# Designing a minibinder for a turtle CARD domain-containing protein

A phenylalanine ring projects from a helix of the target, a CARD domain-containing protein from Testudinoidea, among charged side chains. The binder is a helical protein of 91 residues. All structures and effects described here are computed predictions, judged at the interface, rather than measurements.

Target sequence: FRHSLTILLNPAGSGGKGQQPEPSDSATGKEEEHFVDRYRVQLIERTTPVEPILDLLHGTVLDNEQYQTIRSGSTSQEKMRKLYQLMPSWNKKCKDQFYEALKAKNRFLIEDLEGN

Starting binder: SEEISRRARERLRELRELLRRKIRELEAMGERSEKEEQNLRLYRFQLEKAEKFLRTGASEERFREFLEYVRNSELVDSGPKAEEILEILAQ

Predicted complex (target, then binder):
Amino acid sequence: FRHSLTILLNPAGSGGKGQQPEPSDSATGKEEEHFVDRYRVQLIERTTPVEPILDLLHGTVLDNEQYQTIRSGSTSQEKMRKLYQLMPSWNKKCKDQFYEALKAKNRFLIEDLEGN
Amino acid sequence: SEEISRRARERLRELRELLRRKIRELEAMGERSEKEEQNLRLYRFQLEKAEKFLRTGASEERFREFLEYVRNSELVDSGPKAEEILEILAQ
Repeated sequence: FRHSLTILLNPAGSGGKGQQPEPSDSATGKEEEHFVDRYRVQLIERTTPVEPILDLLHGTVLDNEQYQTIRSGSTSQEKMRKLYQLMPSWNKKCKDQFYEALKAKNRFLIEDLEGN
Repeated sequence: SEEISRRARERLRELRELLRRKIRELEAMGERSEKEEQNLRLYRFQLEKAEKFLRTGASEERFREFLEYVRNSELVDSGPKAEEILEILAQ
């Protein structure tokens, strides 16, 4: 049943800006795929528990309604999917805070993804 | 480390065998719910780390972090076992 994993990456979405001429320093614009975006599929599938992470994001990245909505998911996968539905609205600072929350509460998973 | 004593290591071996058993039970199911799929992935992850700790003897700090991770996963079987080990370490 591995066919469902085919959609892993979509390198096509970059886009739309005359900015991608050179990966000089502004390679950050192209190569700056945030860790949480790069590992979206694995983070959705493998992150548990999710609620302690949500607790760290509550009041900064997540307002109370978002927090409660995400917690209503019945599985960690469902909670992570709900969290990722908000992510397109997040700036880099929000994604950094999520990454730090992942490191604080799921250190072993994060180390595995980073190759340690 | 040094005094993750014979007792703590024995309990970690028991956690390893419990994880192996839970994984086999879940793998044998014809269909799994989303929760069961997540539990299976979590048990596999916990097993890999438990085996690494038994093989390498990581520091007490890392061992405690691992056990807290297992306890916080809220899995019915592995969580309580991890809590038992944490209590032994606190003695």

That ring is the target's Phe108. Each design mutates the binder and is compared with the template, the best design so far.

## Design 1: Q38D/R41N/Y69Q/S73K

Problem: Binder Gln38 hydrogen-bonds to target Ser76, and Arg41 to target Glu45 and Gln77. Binder Tyr69 rests on target Phe108, while Ser73 grazes the target. After these mutations, does predicted binding go down?

Solution: Yes, sharply, and no reliable pose emerges. Shorter side chains may miss their partners, but no single mutation can be blamed.

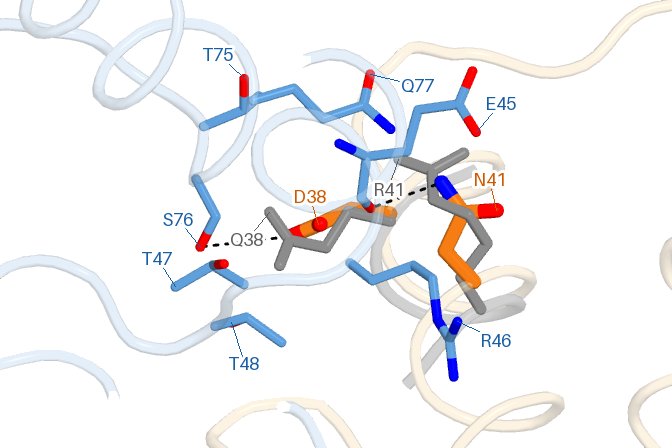
Q38D/R41N near target Glu45, Ser76 and Gln77, with old side chains gray, new ones orange and target residues blue, as in all close-ups. Only one of the repeated predictions is pictured each time, with dashes for its possible hydrogen bonds; the text goes by what most predictions agree on, which may be fewer bonds.

## Design 2: E34Q/Q38L/Y69R/N72P

Problem: Binder Glu34 pairs with target Arg81, Gln38 bonds to target Ser76, Tyr69 meets target Phe108, and Asn72 brushes target Pro49. Is this set likely to make the binder stickier?

Solution: No, likely far less sticky, with no dependable pose. Leucine's side chain cannot hydrogen-bond, and proline may disturb binder helix 3.

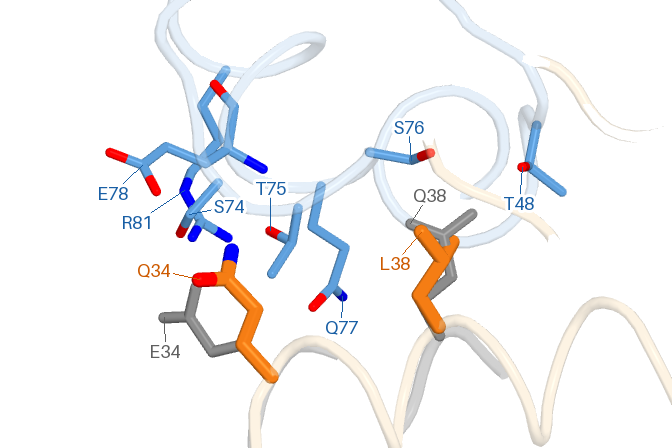
E34Q/Q38L overlaid on the template's pose, near target Thr75, Ser76 and Arg81.

## Design 3: L42S/F45L/E65D/Y69F

Problem: Binder Leu42 lies against target Thr48. Binder Phe45, Glu65 and Tyr69 all touch target Phe108, and Glu65 also pairs with target Arg107. Do these mutations reduce predicted affinity?

Solution: Yes, it seems to fall steeply, and the pose is uncertain. Every replacement is smaller, which may loosen the packing.

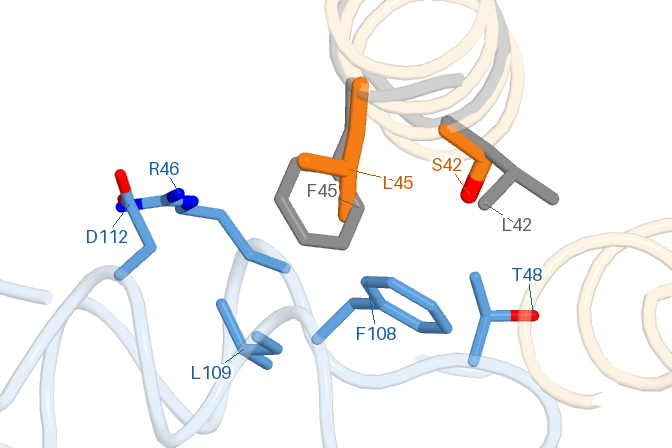
L42S/F45L overlaid on the template's pose, near target Thr48, Phe108 and Leu109.

## Design 4: K49I

Problem: Binder Lys49, in helix 2, leans on target Phe108. Where does K49I land relative to the template?

Solution: Far above it in the prediction, so it becomes the template. Ile49 touches the same ring, which probably prefers a compact, uncharged neighbor to a flexible, charged one.

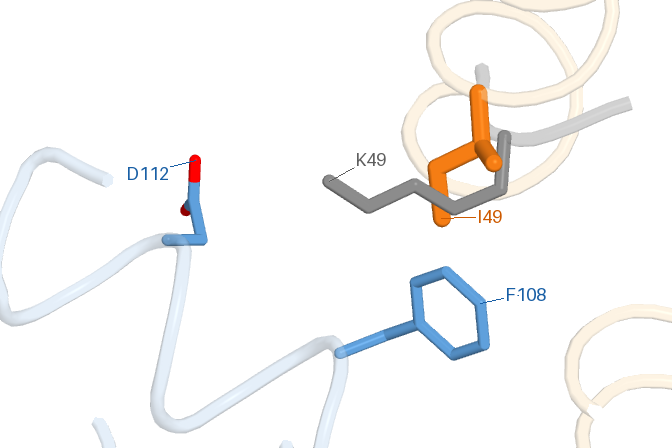
K49I beside target Phe108 and Asp112.

## Design 5: R41N/L42T/F45M/Y69D

Problem: Binder Arg41 and Leu42 contact target Glu45 and Thr48, respectively, while binder Phe45 and Tyr69 touch target Phe108. Does modelled binding go down?

Solution: Yes, a long way, leaving no trustworthy pose. Losing two aromatic rings and placing a charge beside target Phe108 are plausible causes.

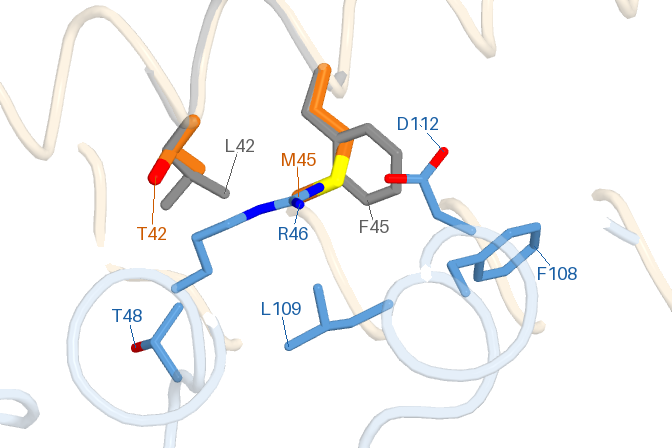
L42T/F45M overlaid on the template's pose, near target Thr48, Phe108 and Leu109.

## Design 6: E65P/F66H

Problem: In helix 3, binder Glu65 forms a salt bridge with target Arg107, and both it and Phe66 touch target Phe108. Is the mutant likely to be stickier?

Solution: No, likely much less sticky, and it cannot be placed reliably. Proline may kink the helix, and histidine makes the contact more polar.

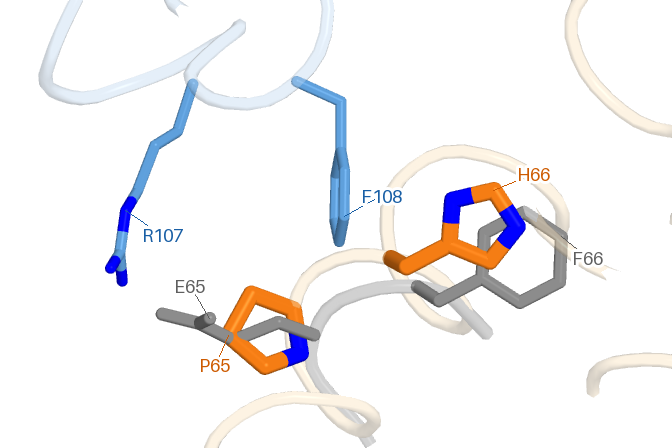
E65P/F66H overlaid on the template's pose, near target Arg107 and Phe108.

## Design 7: F66N

Problem: Binder Phe66 sits against target Phe108. Does F66N alone reduce computed affinity?

Solution: Yes, it seems to drop greatly, with no convincing pose. A small polar amide probably cannot replace the contact between two rings.

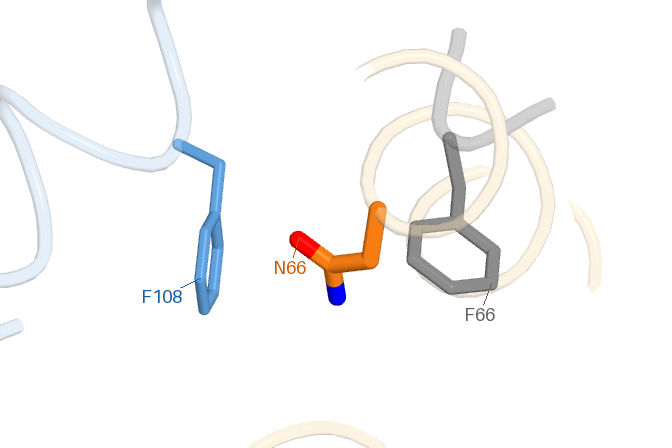
F66N beside target Phe108.

## Design 8: Q38N/S59P

Problem: Binder Gln38 now bonds to target Gln77, while Ser59, in a loop, has no lasting target contact. Where does this variant land?

Solution: Above the template in the prediction, and it takes over. Binder Asn38 hydrogen-bonds to target Ser76 and Gln77 and packs against Thr75. Binder Pro59 stays clear of the target but may stiffen its loop, so either mutation could be responsible.

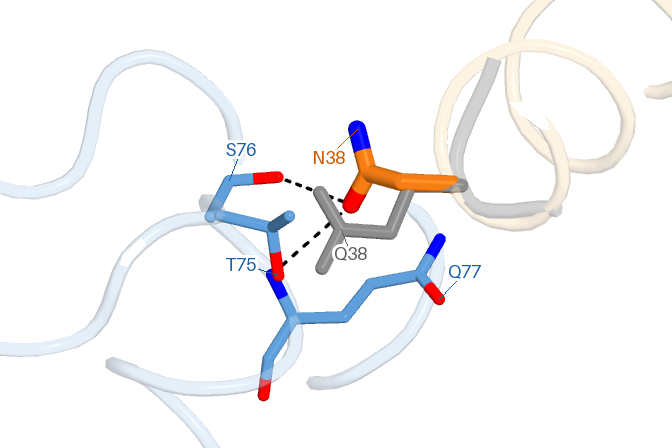
Q38N near target Thr75, Ser76 and Gln77, with the old binder overlaid on the new pose.

## Design 9: E34D

Problem: Binder Glu34 only skims target Arg81 in this template. After E34D, does predicted binding go down?

Solution: No, it stays level, and the template stands. Binder Asp34 just grazes target Thr75, suggesting that this position contributes little.

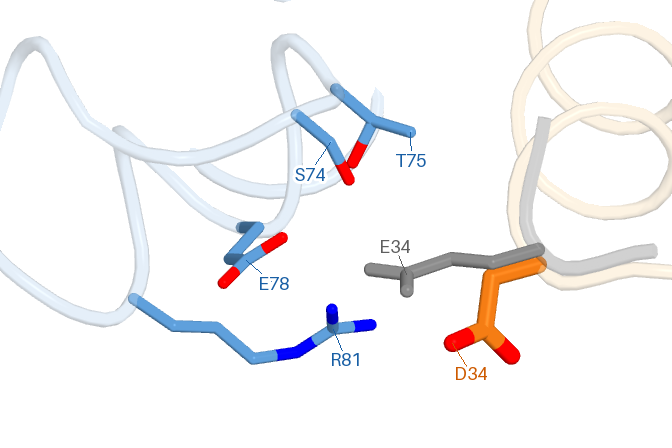
E34D near target Thr75 and Arg81.

## Design 10: F66I

Problem: Binder Phe66 still packs against target Phe108. Is isoleucine likely to make the binder stickier?

Solution: No, likely far less sticky. Binder Ile66 still reaches the ring, but binder Tyr69 loses a hydrogen bond to the backbone of target Arg46. Given F66N as well, the position seems to need phenylalanine's size and flat shape as well as its greasiness.

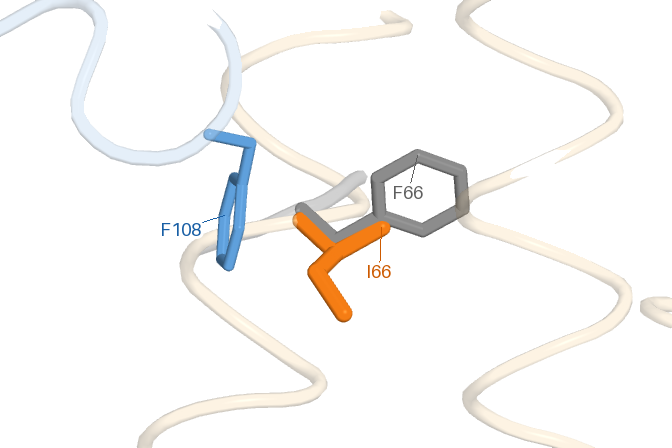
F66I beside target Phe108, with the old binder overlaid on the new pose.

## Design 11: E34L/R41H/F66Y/N72Q

Problem: Binder Arg41 contacts target Glu45 and Gln77, and Phe66 meets target Phe108. Binder Glu34 and Asn72 make only glancing contacts. Do these mutations reduce predicted affinity?

Solution: Yes, it seems to decrease heavily, and no pose is dependable. Histidine's shorter reach or tyrosine's added hydroxyl could be at fault, but neither is tested alone.

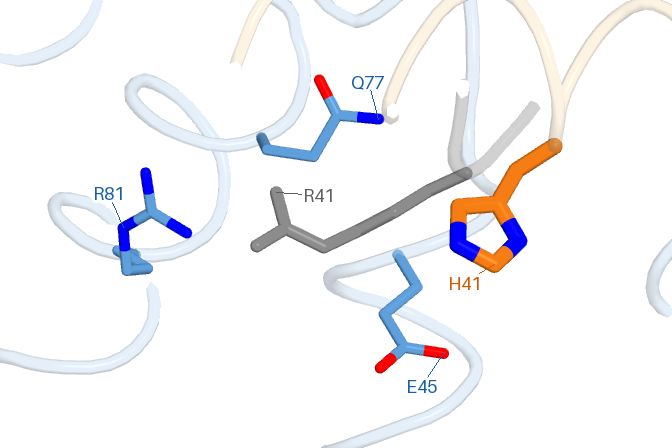
R41H near target Glu45, Gln77 and Arg81.

## Design 12: E65L

Problem: Binder Glu65 touches target Phe108 and lies near the like-charged target Glu111. Where does E65L land?

Solution: On par in the prediction, so it is not kept. Binder Leu65 packs against target Arg107 and Phe108, and the charge clash disappears. These contacts do not explain the lack of gain.

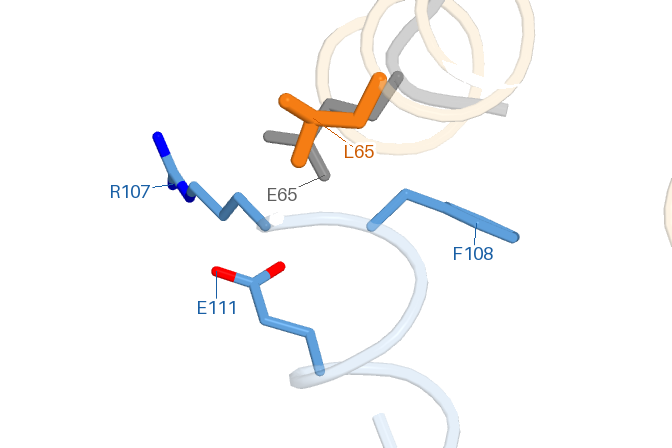
E65L among target Arg107, Phe108 and Glu111.

## Design 13: E61R/E65L/N72D/S78V

Problem: Binder Glu65 sits by target Phe108 and Glu111, and Asn72 brushes target Thr48 and Pro49. Binder Glu61 and Ser78 make no stable contact. Does modelled binding go down?

Solution: No, it goes up, and all four mutations enter the template. Binder Arg61 forms a salt bridge with target Glu111, Leu65 packs on target Arg107 and Phe108, and Asp72 and Val78 add little contact. The pose shifts, bringing binder Ala58 and Phe63 against target Ile7. Better charge matching may help, although no mutation earns the credit alone.

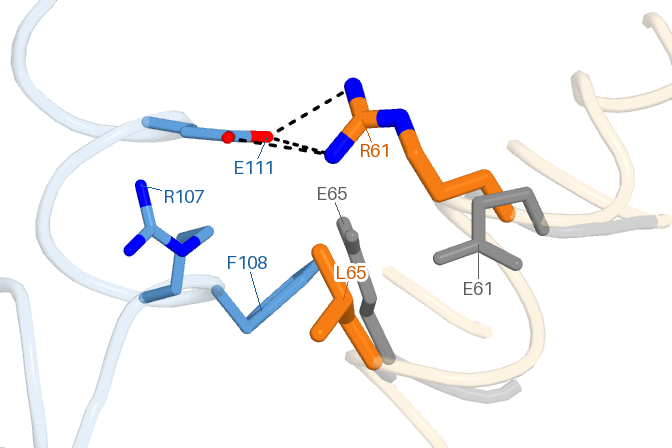
E61R/E65L near target Arg107, Phe108 and Glu111, with the old binder overlaid on the new pose.

## Design 14: A58S

Problem: Binder Ala58, in a loop, shares a backbone hydrogen bond with target Ile7. Is A58S likely to make the binder stickier?

Solution: No, likely unchanged, and the template stays. Binder Ser58 only skims target Thr6 and Ile7, so that bond appears dispensable.

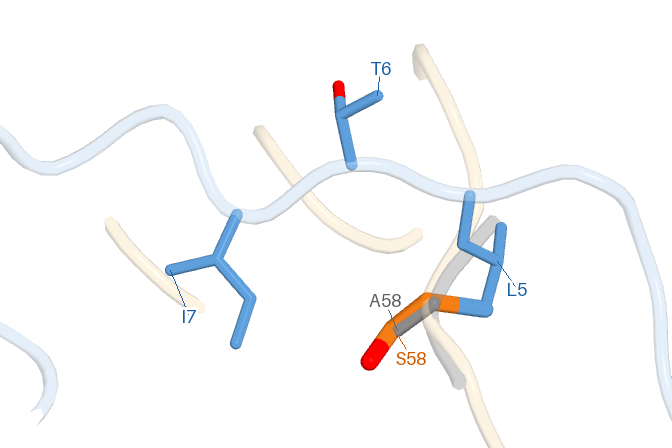
A58S near target Thr6 and Ile7, with the old binder overlaid on the new pose.

## Design 15: E34V

Problem: Binder Glu34 pairs with target Arg81 in this template. Does E34V reduce predicted affinity?

Solution: No, it seems steady, and the mutation is set aside. Binder Val34 has no lasting contact, so the salt bridge probably adds little.

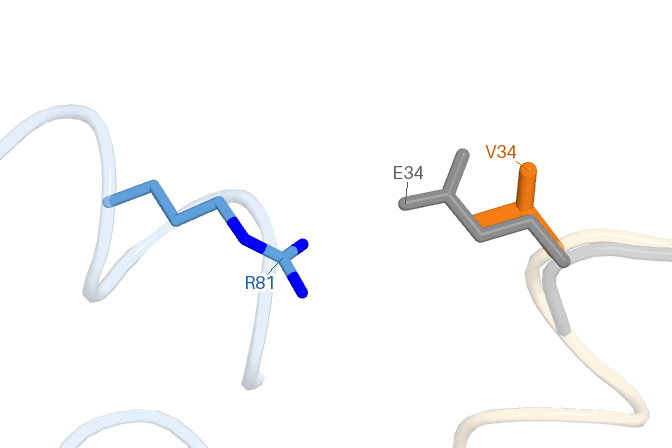
E34V near target Arg81.

## Design 16: E34T/I49H/L54A/A58G

Problem: Binder Glu34 pairs with target Arg81, Ile49 touches target Phe108, and Ala58 bonds to target Ile7. Binder Leu54 has no regular partner. Where does this variant land?

Solution: On par in the prediction, leaving the template in place. Binder His49 keeps the ring contact and hydrogen-bonds to target Asp112, perhaps offsetting the contacts lost at binder positions 34 and 58.

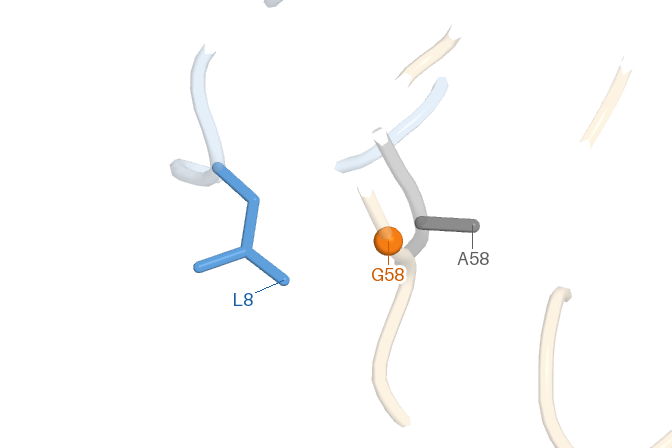
A58G near target Leu8, with the old binder overlaid on the new pose.

## Design 17: S5A/L12A/N38Q/L42H

Problem: Binder Ser5 contacts target Ile7 and Leu8, and Leu12 grazes the latter. Binder Asn38 bonds to target Gln77, and Leu42 rests on target Arg46 and Thr48. Does predicted binding go down?

Solution: No, it stays level, and nothing is carried forward. Both alanines make only faint contact. Binder Gln38 bonds to the backbone of target Ser76 and Gln77, while His42 bonds to that of target Glu45 and still touches Thr48. The new contacts may balance the old.

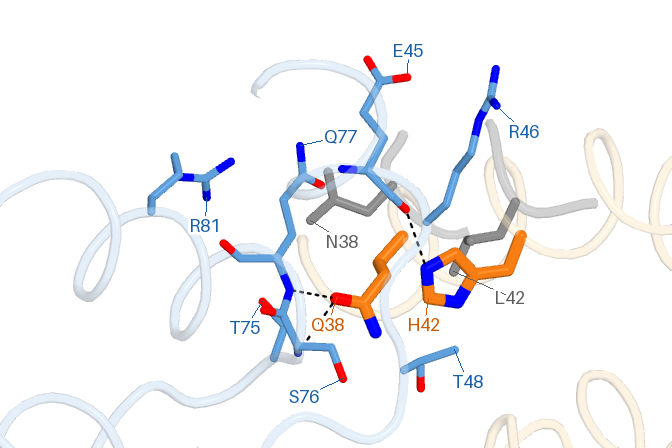
N38Q/L42H near target Glu45, Thr48, Ser76 and Gln77.

## Design 18: N38S/E60W

Problem: Binder Asn38 bonds to target Gln77, and the backbone of binder Glu60 bonds to target Leu5. Is this pair likely to make the binder stickier?

Solution: No, likely unchanged, so the template holds. In a shifted pose, binder Ser38 still bonds to target Gln77, and Trp60 lies on target His3 and Leu5. That end of the target may be too flexible to reward extra packing.

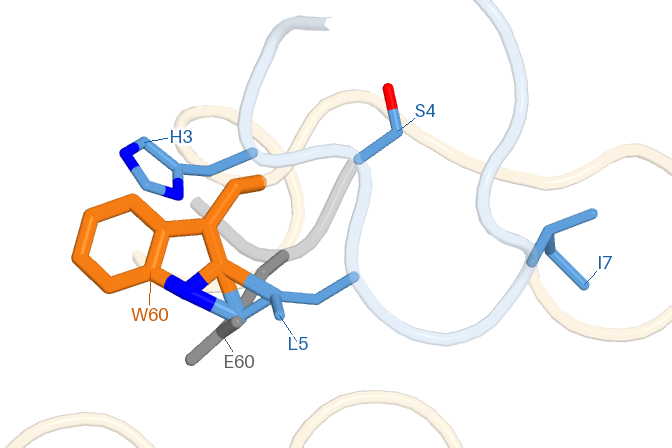
E60W near target His3 and Leu5.

## Design 19: A58V/R62L

Problem: Binder Ala58 bonds to target Ile7, and Arg62 engages target Asp112 and Asn116. Do these mutations reduce computed affinity?

Solution: No, it seems steady, and the template remains. The pose moves and binder Val58 loses contact, while Leu62 settles on target Phe108, perhaps compensating for the lost salt bridge.

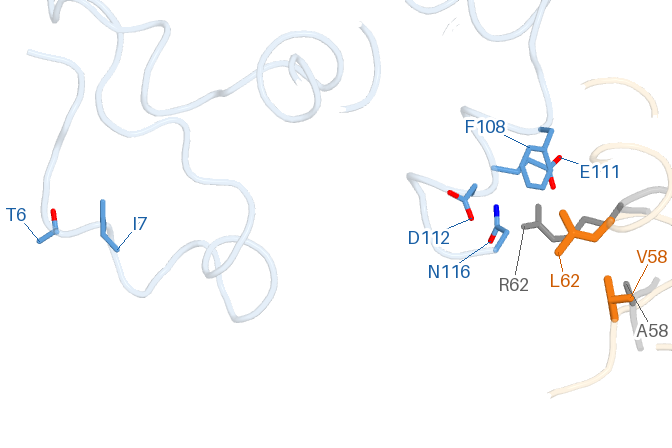
A58V/R62L near target Ile7, Phe108 and Asp112.

## What this target wants from a binder

The best overall is design 13, which carries Q38N/K49I/S59P/E61R/E65L/N72D/S78V. It is predicted to bind far better than the start, with a confidently modelled interface.

Final binder: SEEISRRARERLRELRELLRRKIRELEAMGERSEKEENNLRLYRFQLEIAEKFLRTGAPERRFRLFLEYVRDSELVDVGPKAEEILEILAQ

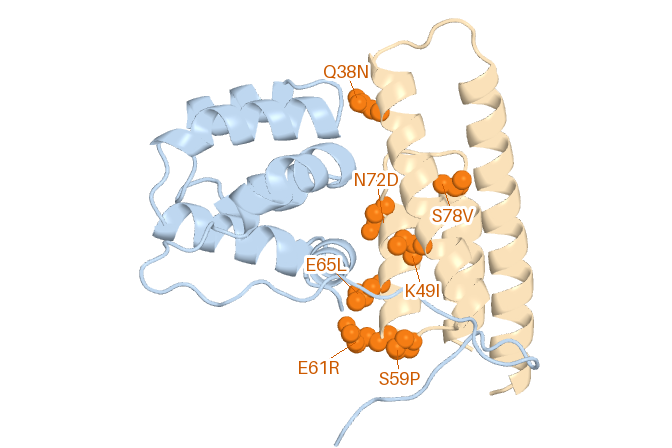
The final complex, with the target pale blue, the binder pale orange and side chains that differ from the start as orange spheres.

The predictions favor enclosing target Phe108 with binder Phe45, Ile49, Leu65, Phe66 and Tyr69. The clearest preferences are phenylalanine at 66 and isoleucine over lysine at 49, where histidine is also tolerated in combination. Binder Arg41, Phe45 and Tyr69 look worth keeping, though they are only ever mutated in groups.

Around this core, the predictions favor a neutral hydrogen-bonding side chain at binder position 38, facing target Ser76 and Gln77. Binder Arg61 and Arg62 complement target Glu111 and Asp112, although neither is shown to be essential. Binder positions 34 and 58 accept varied side chains.

Above all, the predictions argue against asparagine or isoleucine at binder position 66. More tentatively, they discourage proline in helix 3 and shrinking several interface side chains at once.